The binder covered a surface formed by a strand near the C-terminus of the target, a UspA domain-containing protein from Salix, and the helices on either side. All complexes described here were modelled, and every binding outcome is a prediction drawn from them rather than a measurement.

Target sequence: MGKARTFGVGMDYSPTSKASLRWAAENMVEEGDRIILIHVQPPQADHSRKQLFEDTGSPLVPLEEFREINYSKQYGLTHDPEVHDILDTVSKTKGAKVVAKIYWGDAREKLIDAVDDLKLDSLVIGSRGLGAIKRVLLGSVSYYVVTNAPCPVTVVKVSKP

Starting binder: MSEILVAYVPDEDGDVAAVIILPPPSSKKSYRKFIRFLERLRSSNRKSGKKLRFSIYVEDIDE

In silico complex, binder last:
Amino acid sequence: MGKARTFGVGMDYSPTSKASLRWAAENMVEEGDRIILIHVQPPQADHSRKQLFEDTGSPLVPLEEFREINYSKQYGLTHDPEVHDILDTVSKTKGAKVVAKIYWGDAREKLIDAVDDLKLDSLVIGSRGLGAIKRVLLGSVSYYVVTNAPCPVTVVKVSKP
Amino acid sequence: MSEILVAYVPDEDGDVAAVIILPPPSSKKSYRKFIRFLERLRSSNRKSGKKLRFSIYVEDIDE
Repeated sequence: MGKARTFGVGMDYSPTSKASLRWAAENMVEEGDRIILIHVQPPQADHSRKQLFEDTGSPLVPLEEFREINYSKQYGLTHDPEVHDILDTVSKTKGAKVVAKIYWGDAREKLIDAVDDLKLDSLVIGSRGLGAIKRVLLGSVSYYVVTNAPCPVTVVKVSKP
Repeated sequence: MSEILVAYVPDEDGDVAAVIILPPPSSKKSYRKFIRFLERLRSSNRKSGKKLRFSIYVEDIDE
């Protein structure tokens, strides 16, 4: 077992991003690794925490807190049973440390910023929807991230549901 | 102009399940760090009885 790593997983609650989280949890994460779920809210989002954290992003939010409905609403997070199930499973079966980080701004820019901000060893994102298969690497967010990120980037292709 | 290292990970049917893209390294140290990241992925699935398999290619990101 090697040194603990930190994986950032981009999450917009699409089937694509959920598939990327599942794939990373199953195929990349080892015992003791850290998973940071990274969600970027639009800059125009009107949430109670935006004014406090607009420039720096939220504090790291533990798994127990971001599955709570009140905390999810304060940060604009979607309550998603599938995401919570994946995170619970990887935490229990692999002992991974799971937290969330919320940014406000352009998803492309904030995912890049997160690499140094959170000291990510790797970033995981999904390819855009089923309709983007001819450019499996190259949705607008995926293309920007893979060409600009200073760490390895994993792009997970959406398989059929 | 950038050439990048790309690892293609197949699924059970041989189709691409995931792609791992290494950024252009700024130094020999970063290059070694990124290569070690890939090599560890190949070894890290030993507990499941499966190794993560991938083929590495040099790609032009403008293509």

The binder's second strand paired with target V153, V155 and K157 through backbone hydrogen bonds, while its helix lay over target F7, M28 and P152. All substitutions were in the binder, and each mutant was made from and compared with the best design so far.

## Mutant 1

I20L likely disfavored complex formation in the model. Both side chains packed against target T154 from the pairing strand, so the contacts did not explain the decline. Isoleucine's branching near the backbone may suit a strand better. The starting design was kept.

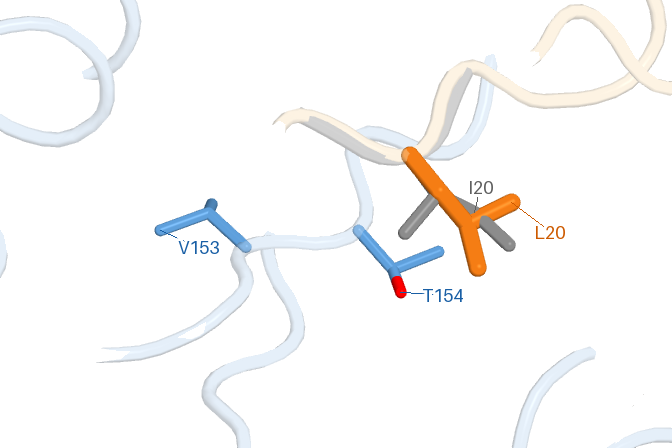
I20L beside target V153 and T154, with the old side chain gray, the new one orange and target residues blue. These views use one predicted model apiece and draw its polar contacts as dashes; the description keeps to bonds found in a majority of the models.

## Mutant 2

As a result of A18V, R40Q and D62E, much predicted affinity was lost, and no reliable pose emerged. Binder A18 had sat against target W23 and V156, while D62 had only grazed target Y143. In the helix, R40 had formed a salt bridge with target E30 and a hydrogen bond to the K3 backbone. Glutamine cannot form that bridge and valine might crowd the strand, but neither effect was isolated.

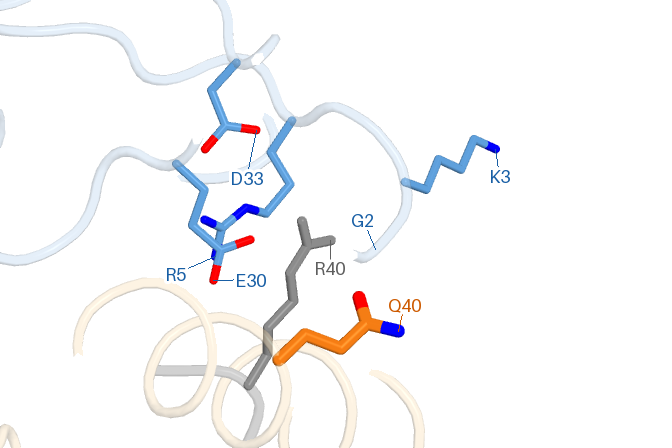
R40Q, laid onto the earlier design's pose, near target G2, K3, R5, E30 and D33.

## Mutant 3

Taken together, I20T, L41F and L52F appeared strongly unfavorable for predicted binding. Binder T20 replaced packing on target T154 with a hydrogen bond. In the helix, F41 lay against target W23 and N27 instead of M28, and loop residue 52 lost its contact with W23. Binder P23 also left target P150, C151 and P152. New polar contacts apparently did not offset the disturbed packing.

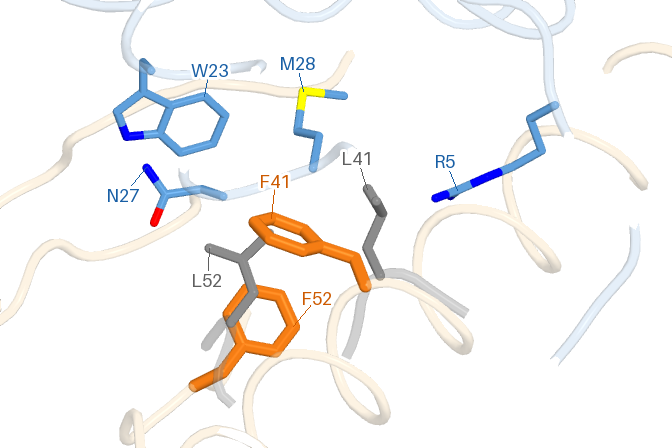
L41F and L52F near target R5, W23, N27 and M28.

## Mutant 4

L22M likely weakened the modelled complex. Leucine had rested on target P152 at the end of the pairing strand, whereas the more flexible methionine found no lasting partner. Neighboring binder P23 lost target P150 through P152, which may have outweighed new contacts from binder I61 and D62 to target Y143.

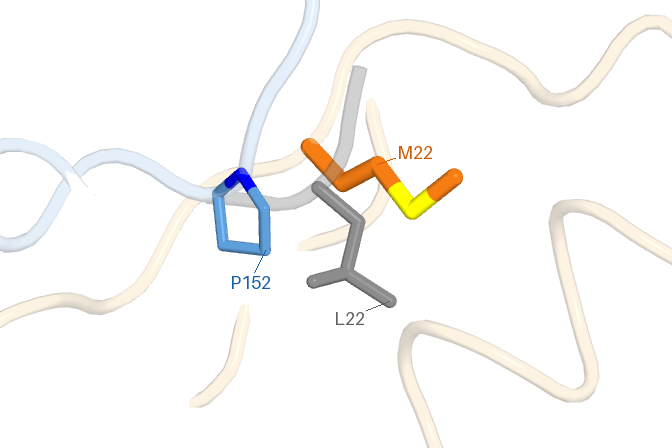
L22M beside target P152.

## Mutant 5

With A17V, I21L and K28E, predicted affinity fell. Binder positions 17 and 21 kept their backbone hydrogen bonds, L21 still touched target V146, and position 28 stayed off the interface. Elsewhere, binder V9 lost target W23, and binder P23 shifted toward target V146 and A149. The substituted residues' own contacts offered no explanation.

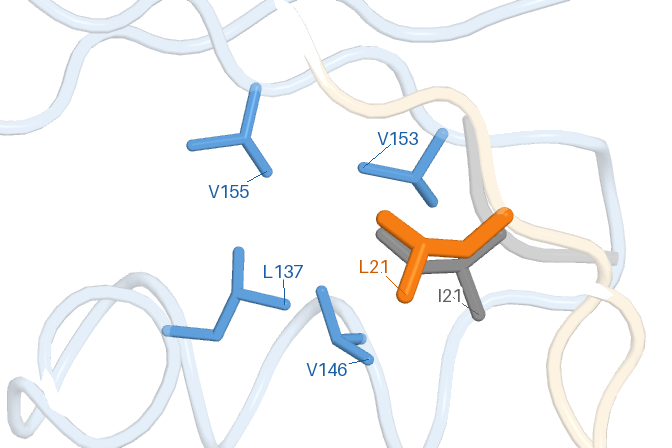
I21L among target L137, V146, V153 and V155.

## Mutant 6

V16E, A18M and R40W together appeared to disfavor predicted binding severely, leaving no trustworthy pose. Binder V16 had only brushed target K157. As in mutant 2, a larger residue replaced A18 beside target W23 and V156, and the R40 salt bridge to target E30 was removed. Either could have mattered.

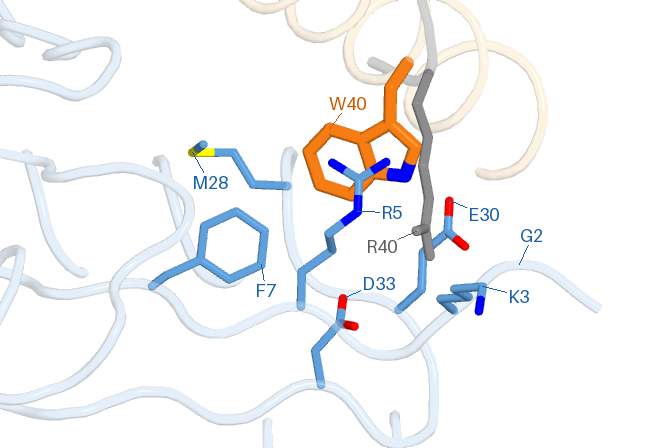
R40W near target G2, K3, R5, F7, M28, E30 and D33.

## Mutant 7

V19A, S26R and S48R likely favored formation of the modelled complex, and this mutant became the best design so far. Binder A19 preserved the backbone bond to target V155, and R26 made no persistent contact. Unlike serine, R48 reached from the helix to hydrogen-bond with the target E26 backbone, despite the like charge of target K94 nearby.

Binder P23 traded target P150 and C151 for V146 and A149, P24 gained target T147, and L22 left target P152. A smaller residue at 19 may have let the strand settle differently, although no substitution could be credited individually.

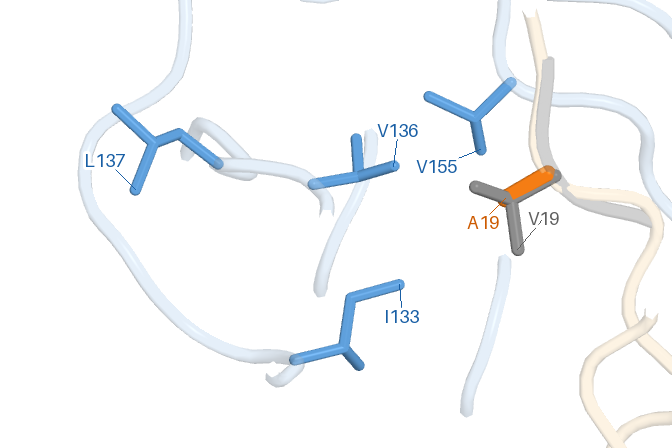
V19A near target I133, V136, L137 and V155.

## Mutant 8

As a result of M1S, predicted affinity was gained, and the substitution was carried forward. Neither methionine nor serine at the binder's N-terminus held a contact with the target, so the interface did not account for the gain.

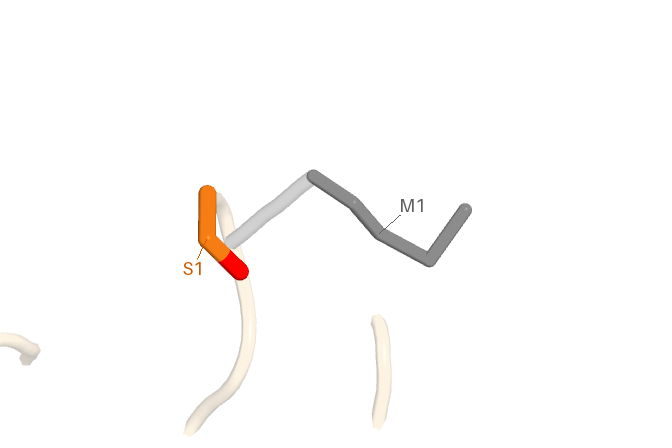
M1S, with no target residue close enough to be drawn.

## Mutant 9

As a group, I21L, P23I and F34Y appeared to harm predicted binding greatly. Binder L21 added packing on target V155, and Y34 stayed on target P152. In the loop after the pairing strand, however, I23 kept only target T147, losing V146 and A149, and binder P24 lost T147. Proline's rigid ring may have held this loop against the target.

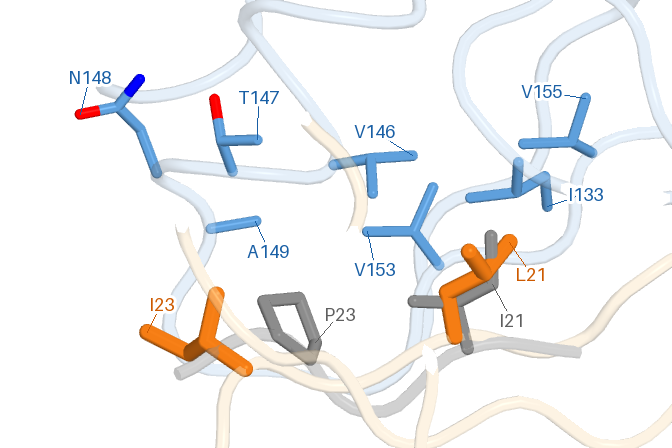
I21L and P23I near target I133, V146, T147, A149, V153 and V155.

## Mutant 10

P23E, R48A and E59I likely disfavored the complex heavily, and modelling gave no dependable pose. Glutamate put a charge where binder P23 had met the largely nonpolar target V146, T147 and A149. Alanine could not reproduce R48's bond to the target E26 backbone, and the third strand lost E59, which had lain against the positively charged target K134. Each was a plausible cost.

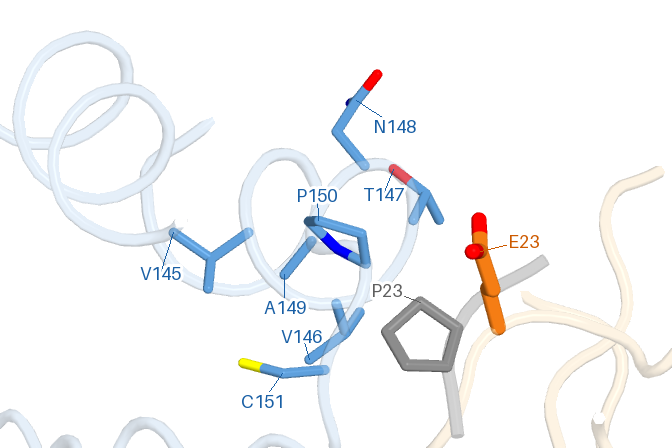
P23E beside the target stretch from V145 to C151.

## Mutant 11

Following A17W, P23N and N45Y, predicted affinity dropped sharply, and the pose shifted. Binder W17 gained packing on target W23. Binder N23 hydrogen-bonded to the target T147 backbone but gave up V146 and A149, while Y45 lost asparagine's bond to the target N27 backbone. Binder R40 and S44 also stopped packing on target E30, suggesting that the disturbance spanned both loop and helix.

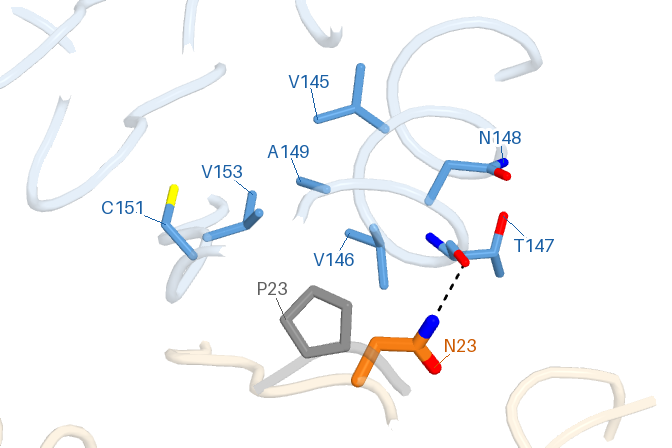
P23N near target V146, T147, N148 and A149.

## Mutant 12

In combination, I4P, A17E and P23A appeared highly detrimental to predicted binding. Binder E17 gained a hydrogen bond to target W23, but A23 retained only target T147, which binder P24 again lost. Position 4 gave up a faint contact with target V146, and proline, lacking a backbone NH, may also have disrupted the binder's first strand.

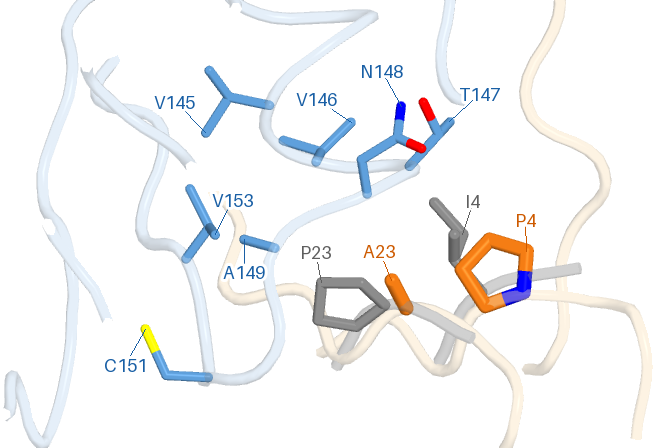
P23A and I4P near target V146, T147, A149 and V153.

## Mutant 13

I20F, P23L and D62P likely made the modelled complex far less favorable. Binder F20 reached target M28 as well as T154, and P62 bonded to target Y143 through its backbone. Binder L23 lay on target N148 and A149, away from V146 and T147, while binder V9, A18 and P24 lost target W23, V156 and T147, respectively. The bulkier side chains may have unseated the sheet.

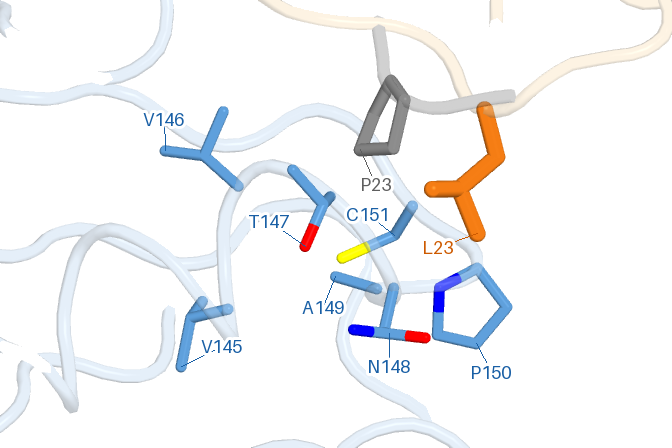
L23, from P23L, beside the target stretch from V145 to C151.

## Mutant 14

With E63N, predicted affinity was essentially neither gained nor lost. The binder's terminal glutamate had no stable partner, and asparagine only skimmed target G131, A132 and Y143, probably too loosely to matter. The substitution was not kept at this stage.

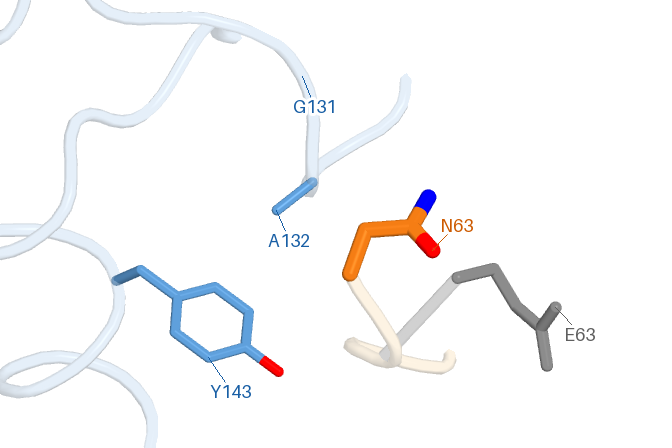
E63N near target G131, A132 and Y143.

## Mutant 15

Taken together, S2I, L52F and E63N appeared to favor predicted binding, and all were carried forward. In the first strand, binder I2 packed on target T147, which serine had not engaged. Binder F52 settled against target W23, a contact leucine had by then lost, and F37 gained target P152. Binder N63 made no lasting contact and had been about neutral alone, pointing to one or both hydrophobic substitutions. L52F had missed W23 in mutant 3, so its fit seemed to depend on context.

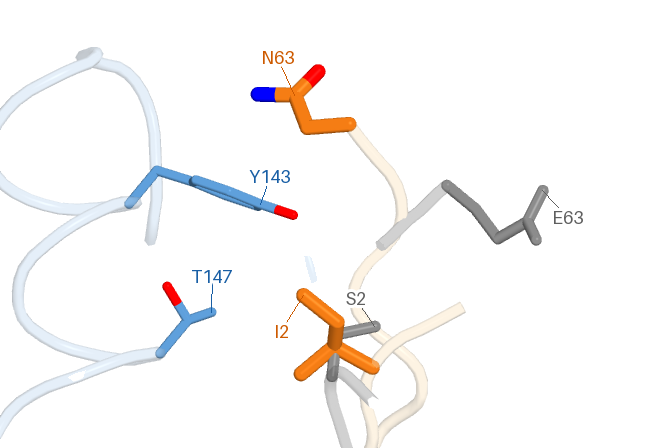
S2I and E63N near target Y143 and T147.

## Mutant 16

S30E, K51G and D62V likely destabilized the modelled complex considerably. Their direct contacts changed little: binder E30 grazed target P150, position 51 stayed clear, and position 62 still brushed target Y143. Elsewhere, binder I2 lost target T147, Y8 lost target V136, and P23 slid from target V146 toward P150 and C151. Glycine might have loosened the loop before F52, but the cause remained unclear.

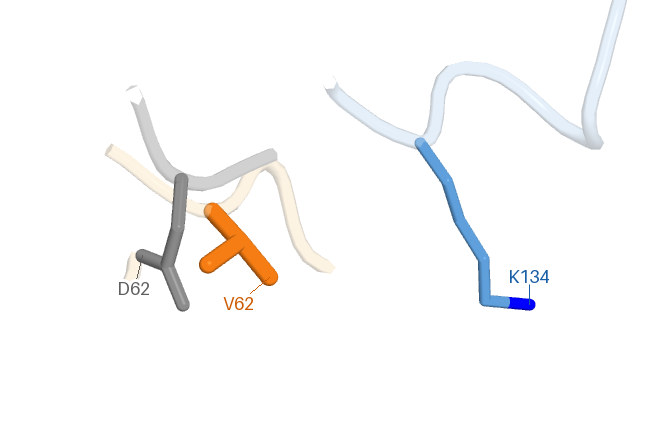
D62V near target K134.

## The best design

Mutant 15 was the best overall, with a confidently modelled interface and far better predicted binding than the start. It carried M1S, S2I, V19A, S26R, S48R, L52F and E63N.

Final binder: SIEILVAYVPDEDGDVAAAIILPPPRSKKSYRKFIRFLERLRSSNRKRGKKFRFSIYVEDIDN

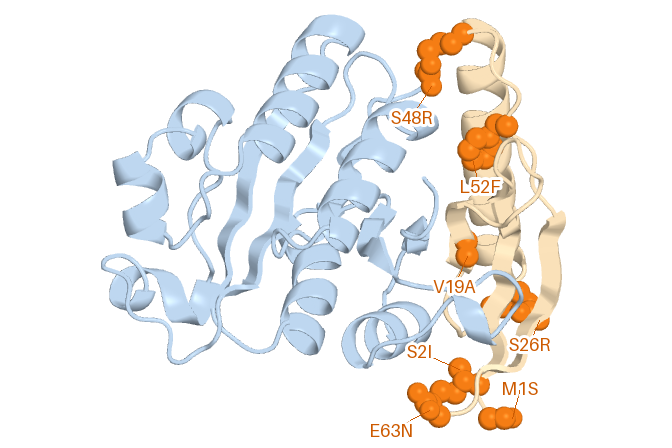
The final complex, with the target pale blue, the binder pale orange and side chains that differ from the start as orange spheres.

## What the target wanted

The predictions favored a binder strand paired with target V153, V155 and K157, carrying small alanines at 18 and 19, isoleucines at 20 and 21, and leucine at 22. They favored nonpolar cover on both sides: binder I2, P23, P24 and I61 over target Y143, V146, T147 and A149, and binder V9, F34, F37, L41 and F52 over target F7, W23, M28 and P152. At the polar rim, binder R40 and S44 engaged target E30, while N45 and K50 bonded to target N27.

The clearest change to avoid was replacing binder P23, followed by enlarging A18 or removing R40, although each was tested only alongside other substitutions. I20L and L22M were unfavorable even alone. An added hydrogen bond or bulky contact generally did not improve the prediction when existing packing was lost with it.